# Nanobody mutations at the interface with a RelE/ParE family toxin

The target is a bacterial RelE/ParE family toxin from a type II toxin-antitoxin system.

Target sequence: MSFRLEIRDRASDEFIESYLWYEQQRNGLGEEFHDEVEEHFAFLRERPEGFAKWRGPYKKINLKRFPYIIVFRVVKDAVVVFSVFHTRRDPKRWGRRR

Starting nanobody, numbered sequentially along the chain: DVQLVESGGGSVQAGGSLRLSCAASGKTSHIINMGWFRQAPGKEREGVAAGSRYSGRTYYADSVKGRFTVSLDNAENTVYLQMNSLKPEDTALYYCAAANIPRRPNTPPSDYNYWGQGTQVTVSS

Here is the predicted structure of the unmutated complex.
């Protein structure tokens, strides 16, 4: 079963900021980050329901090579991504900055 | 939110050229990909060409490679489609689309969040 993928503006902004930061560190590193995010989105579209709730109604999935989580919910036939969040930040800060 | 406005459609004879433009307005900072889809009567909407705003990556359908060129002007939030060597098979309603999903440009239409109203391209024999 394949779900629709929706992304909230905040998550897109976070992705863009992180992509650009990695490209500034090393040419092509942002592309590697992009690839891993895309791989995880593809996985979520196929199997989003196998994740436990992380915080309130939200679920998370960790990236492998990069210290990020993808925060999401399953709503009807869609995976809705709310954040692409850096895990080395204090997790308690997630949700307070809208 | 984001509004997309296409222009440049029309009628040409086979072998001719057209240049489509699509300007994005509103909260455009989230847009990762911009591109073009088309739908002929009785057919499913198909991807034609798209580009990433950040990576320089592009996508072209096999049927248009070498004939169509997508380009993005990030400062103007505009995507262009230069269509050369047009064939009757290229006749369709062409839609501008934009995505805020961090995916490569060759994603299915369901991954694009914002759509224009479409502009007709008609190629006669």
């Amino acid at each position: 079963m394949s779900f629709r993928l929706e992304i909230r503006d905040r998550a897109s902004d976070e992705f863009i900021e992180s992509y650009l930061w990695y490209e500034q560190q090393r040419n092509g590193l942002g592309e590697e980050f992009h690839d891993e995010v895309e791989e995880h989105f593809a996985f979520l579209r196929e199997r989003p329901e196998g994740f436990a709730k992380w915080r309130g109604p939200y679920k998370k999935i960790n990236l492998k090579r990069f210290p990020y989580i993808i925060v999401f919910r399953v709503v009807k036939d869609a995976v809705v991504v709310f954040s692409v969040f850096h895990t080395r930040r204090d997790p308690k800060r997630w949700g307070r900055r809208r | 939110d984001v509004q997309l406005v296409e222009s440049g459609g029309g009628s040409v004879q086979a072998g001719g050229s057209l240049r489509l433009s699509c300007a994005a307005s509103g909260k455009t900072s989230h847009i990762i990909n911009m591109g073009w889809f088309r739908q002929a009567p009785g057919k499913e909407r198909e991807g034609v060409a798209a580009g990433s705003r950040y990576s320089g990556r592009t996508y072209y359908a096999d049927s248009v490679k070498g004939r169509f060129t997508v380009s993005l002007d990030n400062a103007e939030n505009t995507v262009y489609l230069q269509m050369n060597s047009l064939k009757p098979e290229d006749t369709a309603l062409y839609y501008c689309a934009a995505a805020n999903i961090p995916r490569r440009p060759n994603t299915p239409p369901s991954d694009y969040n914002y759509w224009g109203q479409g502009t007709q391209v008609t190629v006669s024999s």

Nothing here is measured in a lab: the structures are computed, and each effect is judged from a prediction of the interface.

## The strand edge and the neighbouring helix

Round 1 makes the mutation N100D in CDR3, and the design ranks far worse. The binder's Asn100 hydrogen bonds to the backbone of target Ile7 and, through its own backbone, to Ser12. With aspartate, the complex cannot be modelled reliably. Aspartate lacks the amide's hydrogen bond donor, which may matter while this position is bonded to the target's strand. Asn100 stays.

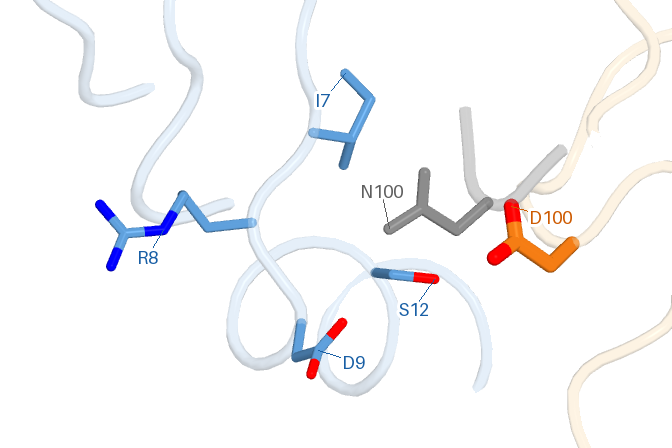
N100D beside target Ile7, Arg8, Asp9 and Ser12, with the old side chain in gray, the new one in orange and target residues in blue. Dashes in these pictures mark polar contacts in a single prediction; the text counts only contacts that most of the models share.

Round 2 tries I32W in CDR1, and predicted binding is improved. Isoleucine rests against target Phe15 and Ile16, whereas tryptophan also reaches Tyr19 and His34. The broad indole ring probably covers this largely hydrophobic patch more fully. The binder's Asn100 also gains a hydrogen bond to target Asp9. I32W is carried forward.

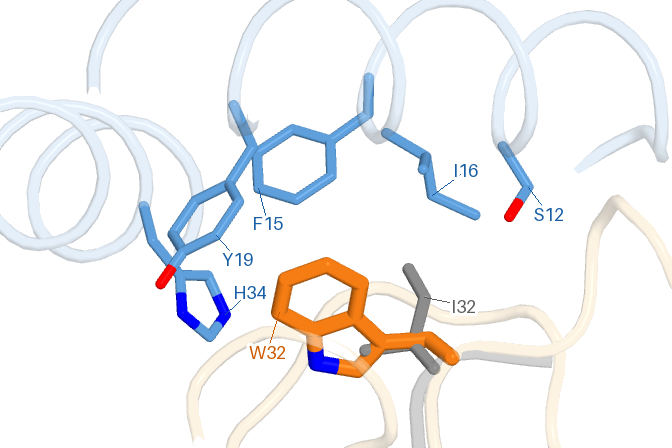
I32W with target Ser12, Phe15, Ile16, Tyr19 and His34.

## The acidic helix face

Round 3 combines S55A and R57S in CDR2 with R104Q in CDR3, and the result is expected to be a weaker binder. Position 55 only grazes the target either way. The binder's Arg57 gives up its salt bridge to target Glu31, and Gln104 makes only glancing contact where arginine pairs with Asp35 and Glu38. Losing these charge pairs is a plausible cause, though the mutations cannot be judged separately. None is kept.

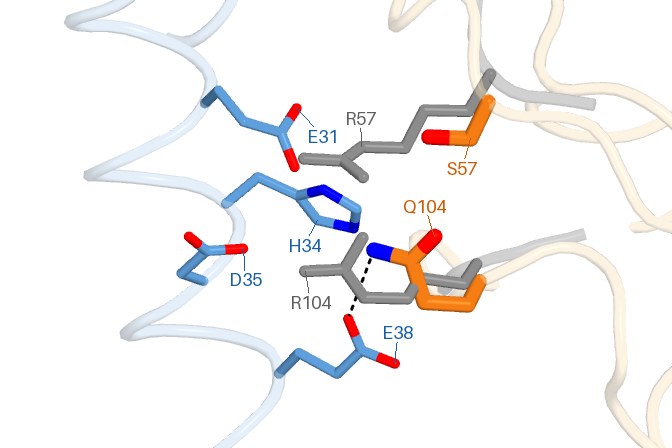
R104Q and R57S with target Glu31, His34, Asp35 and Glu38.

In round 4, R104Y alone is predicted to be beneficial. Tyrosine gives up the salt bridges, but it lies against target His34 and Glu38, hydrogen bonds to Asp35 and retains the backbone bond to Glu38. A ring with a polar tip seems to suit this spot better than a positive charge. Elsewhere, the binder's His30 gains a hydrogen bond to target Asp13, while Asn100 loses its bonds to Ile7, Asp9 and Ser12. Tyr104 joins the best design so far.

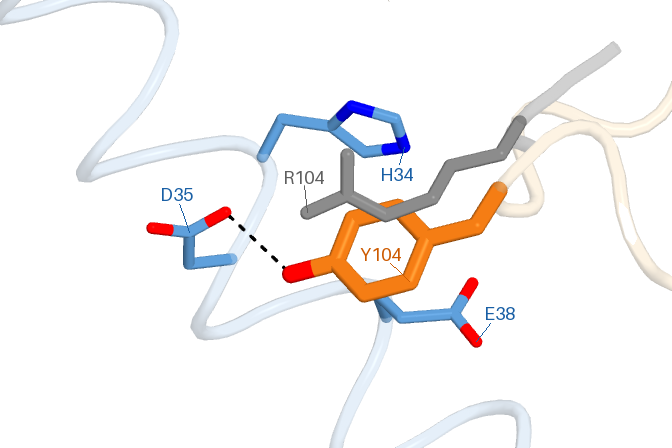
R104Y with target His34, Asp35 and Glu38.

Round 5 brings together S55T, Y104H and D111F, which are predicted to impair binding severely. Thr55 touches target Tyr19 as serine does. His104 retains tyrosine's hydrogen bonds but no longer packs against Glu38, and Phe111 replaces a salt bridge to target Arg45 with simple packing. The binder's Arg103 also loses contact with target Leu5 and Phe41. Any of these losses could contribute, and the set is discarded.

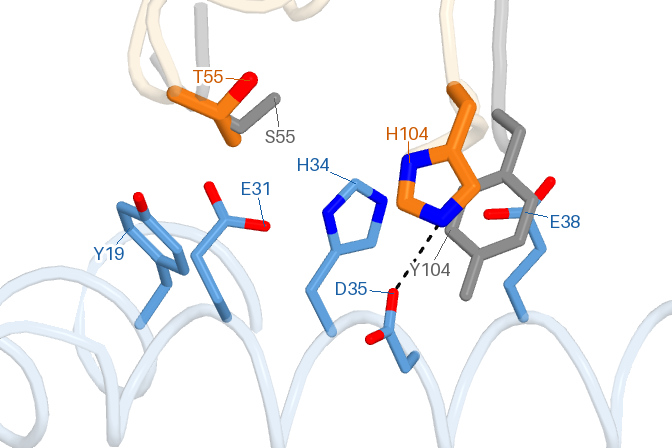
Y104H and S55T with target Tyr19, Glu31, His34, Asp35 and Glu38.

## CDR3 along the strand

Round 6 applies N100D again, now alongside Trp32 and Tyr104, and predicted binding is essentially unchanged. Both asparagine and aspartate simply rest on target Ile7. The hydrogen bonds at stake in round 1 are already gone, which may explain the tolerance and shows how a mutation's effect can depend on the rest of the design. Asn100 is retained.

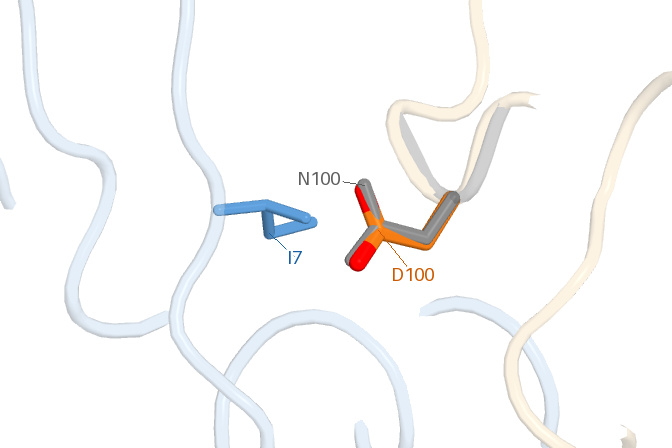
N100D with target Ile7.

Round 7 introduces S29E in CDR1 with I101L and P108D in CDR3, and the design ranks better. Position 29 still only brushes target Ile16, and Leu101 covers Leu5, Ile7 and Phe41 just as isoleucine does. Asp108 forms a salt bridge with target Arg45, which proline hardly reaches. The binder's Tyr104 adds packing against target Asp35, while Arg103 loses Leu5. The new charge pair is an attractive explanation, but no variant tests it alone. All three mutations are carried forward.

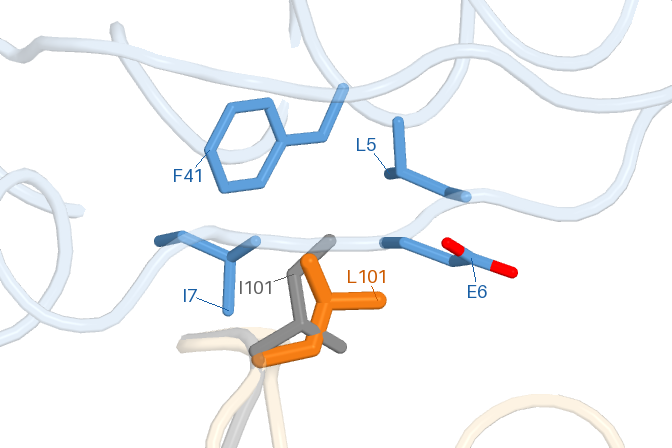
I101L with target Leu5, Glu6, Ile7 and Phe41.

With S55Y, P102I and Y104F in round 8, predicted binding is sharply reduced. No dependable complex emerges, so only the earlier contacts offer clues. The binder's Pro102 sits among target Ile7, Phe15 and Phe41, with a backbone hydrogen bond to His34, and its ring may hold the loop in shape. Phe104 lacks the hydroxyl for bonding to target Asp35, and Tyr55 adds bulk near Tyr19 and Glu31. The cause remains unresolved, and all three are dropped.

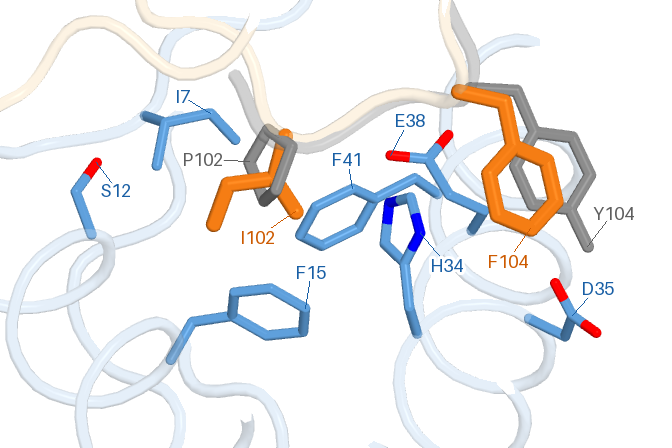
P102I and Y104F with target Ile7, Ser12, Phe15, His34, Asp35, Glu38 and Phe41.

## The CDR3 tip and the aromatic contacts

Round 9 restores arginine with Y104R, and the design ranks worse. Arg104 forms a salt bridge with target Asp35 and still lies against Glu38, but the packing on His34 and Asp35 and the backbone bond to Glu38 disappear. As in round 4, the ring's fit appears to be worth more than the charge. Tyr104 stays.

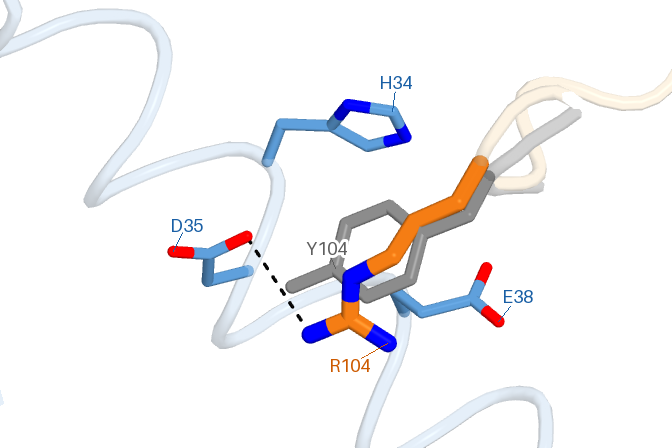
Y104R with target His34, Asp35 and Glu38.

The charge reversal R103D in round 10 is predicted to be deleterious. The binder's Arg103 packs against target Glu38 and Phe41 and pairs with Glu38, despite lying near the positive Arg45. Aspartate pairs with Arg45 instead, but it faces a like charge in Glu38 and loses the packing. The binder's Asp108 and Ser110 also let go of Arg45, and Tyr104 loses its backbone bond to Glu38. The new salt bridge seems to displace existing contacts, so Arg103 remains.

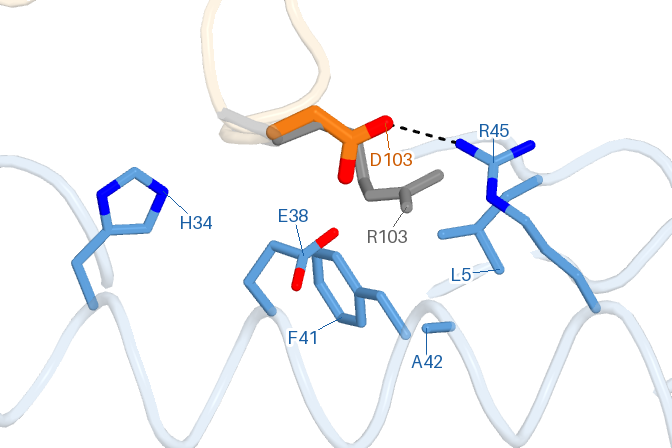
R103D with target Leu5, His34, Glu38, Phe41, Ala42 and Arg45.

Round 11 tests H30R, W32H and R103Y, giving what is expected to be a much weaker binder. Its placement on the target is too uncertain to read new contacts. The mutations remove the binder's His30 from target Asp9, Ser12 and Asp13, shrink the ring on the Phe15 patch and take away the charge paired with Glu38. Their individual costs are unknown, and none is adopted.

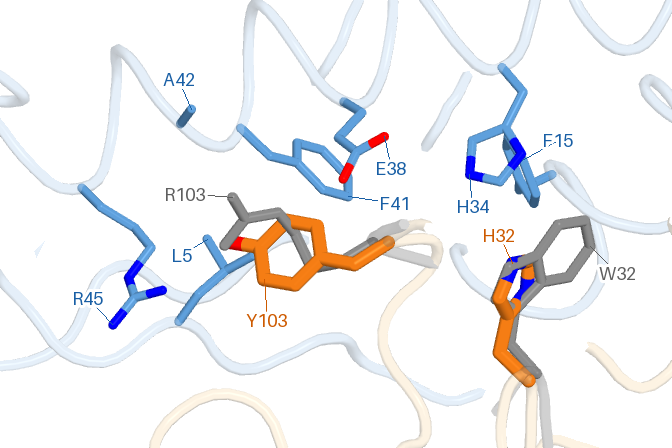
R103Y and W32H with target Leu5, Phe15, His34, Glu38, Phe41, Ala42 and Arg45.

Round 12 exchanges aromatics through W32F, Y54F and Y104W, and the design ranks far worse. Phe32 no longer reaches target Tyr19, while Phe54 in CDR2 keeps tyrosine's contacts with Ile16, Tyr19 and Leu20. Trp104 retains its hydrogen bonds and packs against target Glu31 in place of Asp35. Elsewhere, the binder's His30, Arg57 and Leu101 lose target Ser12, Asp35 and Phe41, respectively. These scattered losses suggest a shifted fit but do not single out a mutation. The best design so far is unchanged.

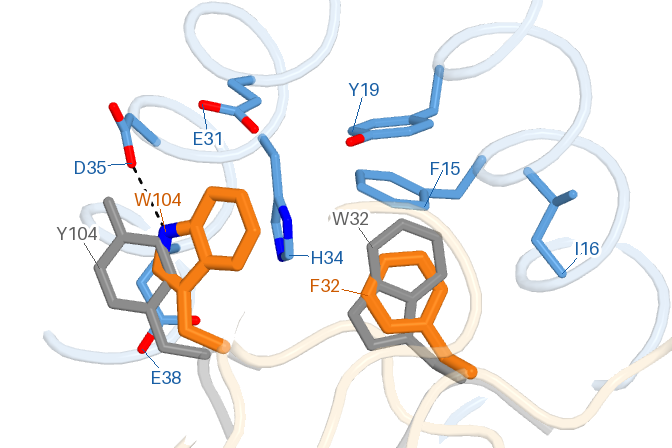
Y104W and W32F with target Phe15, Ile16, Tyr19, Glu31, His34, Asp35 and Glu38.

## The charged rim

In round 13, R103Y, D108N and S110N together are predicted to impair binding greatly. Tyr103 touches target Leu5 and Glu38 but forfeits the salt bridge and the contact with Phe41. Neither new asparagine holds on to target Arg45. The binder's Leu101 also loses target Phe41, and Pro102 loses Ile7, so the polar and hydrophobic contacts of CDR3 appear to loosen together. The set is not kept.

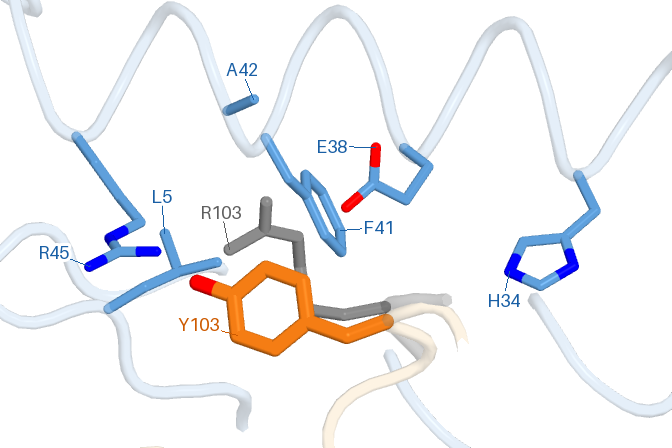
R103Y with target Leu5, His34, Glu38, Phe41, Ala42 and Arg45.

Round 14 makes the single mutation R57V, and predicted binding is reduced. The binder's Arg57 now forms salt bridges with target Glu31 and Asp35, whereas the short, uncharged valine makes no lasting contact. Charge, reach or both probably matter here, and Arg57 stays.

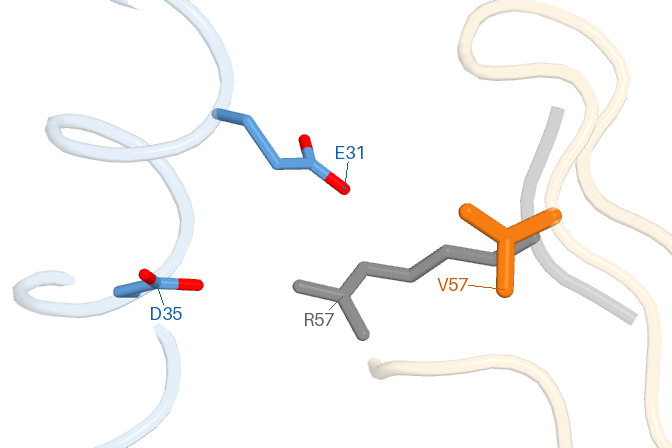
R57V with target Glu31 and Asp35.

Round 15 combines N100W, D108K and S110D, and the design ranks worse. Trp100 packs against target Asp9, which asparagine only skims. Lys108 loses the salt bridge to target Arg45 and carries the same charge as that residue, while Asp110 makes only faint contact where serine hydrogen bonds to it. The weaker hold on Arg45 may outweigh the added packing. These mutations are left out.

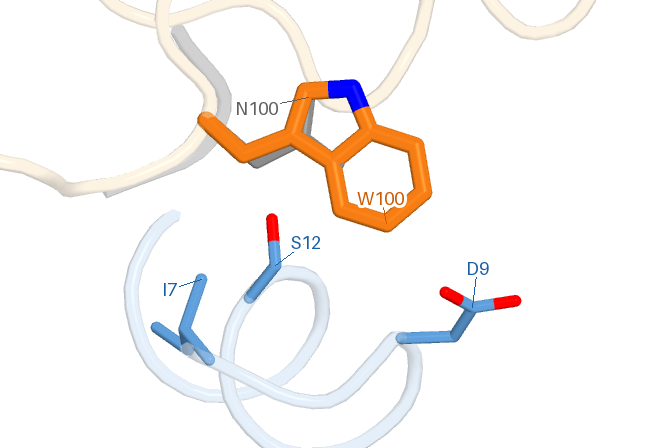
N100W with target Ile7, Asp9 and Ser12.

In round 16, R57L is predicted to be deleterious. Leucine only brushes target Glu31 and cannot form salt bridges with it or with Asp35. Together with the valine result, this suggests that hydrophobic bulk is no substitute for arginine here. Arg57 is retained.

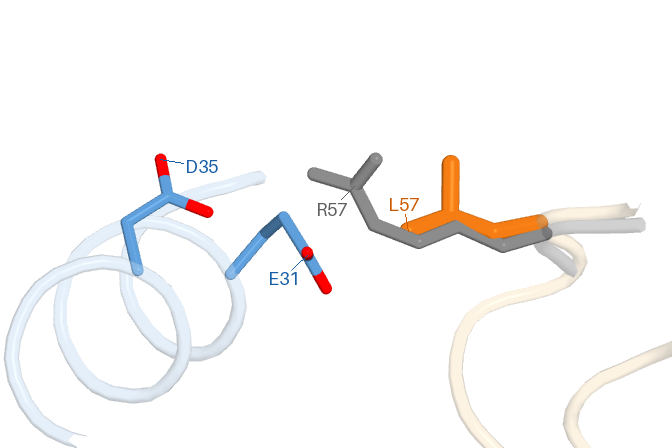
R57L with target Glu31 and Asp35.

## The resulting interface

The best design overall comes from round 7 and carries S29E, I32W, I101L, R104Y and P108D. It ranks far better than the starting nanobody, and its interface is predicted with confidence.

Final sequence: DVQLVESGGGSVQAGGSLRLSCAASGKTEHIWNMGWFRQAPGKEREGVAAGSRYSGRTYYADSVKGRFTVSLDNAENTVYLQMNSLKPEDTALYYCAAANLPRYPNTDPSDYNYWGQGTQVTVSS

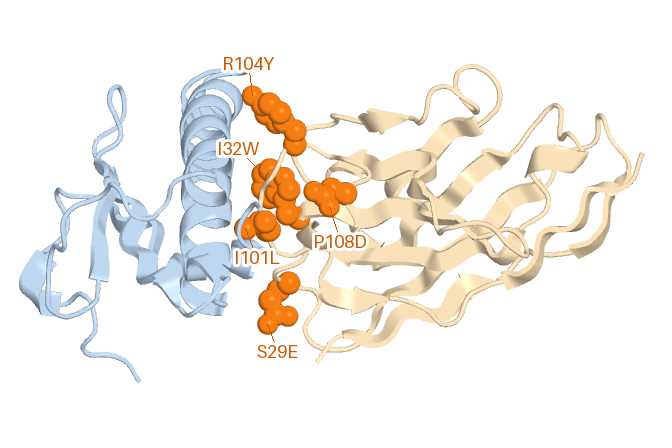
The whole final complex, with the target in pale blue, the binder in pale orange and side chains that differ from the start as orange spheres.

The predictions favor a hydrophobic centre with well-fitted rings. The binder's Trp32 spans target Phe15, Ile16, Tyr19 and His34, and Tyr104 combines packing on the helix with a hydrogen bond to Asp35. Single mutations support both choices. The binder's Tyr54 covers target Ile16, Tyr19 and Leu20, while Leu101 and Pro102 fill the surface formed by Leu5, Ile7, Phe15 and Phe41, although these positions are never tested alone.

Around that centre, the predictions favor complementary charges. Arginine suits binder position 57, facing target Glu31 and Asp35, and position 103, facing Glu38. The binder's Asp108, Ser110 and Asp111 engage target Arg45, and Lys27 and His30 meet Asp9 and Asp13, though their individual contributions are not established.

The models disfavor aliphatic residues at binder position 57, aspartate at 103, arginine in place of Tyr104, and aspartate at 100 when asparagine there bonds to the target's backbone. Combinations that shrink Trp32, replace Pro102 or remove the partners of target Arg45 also rank worse and are best avoided.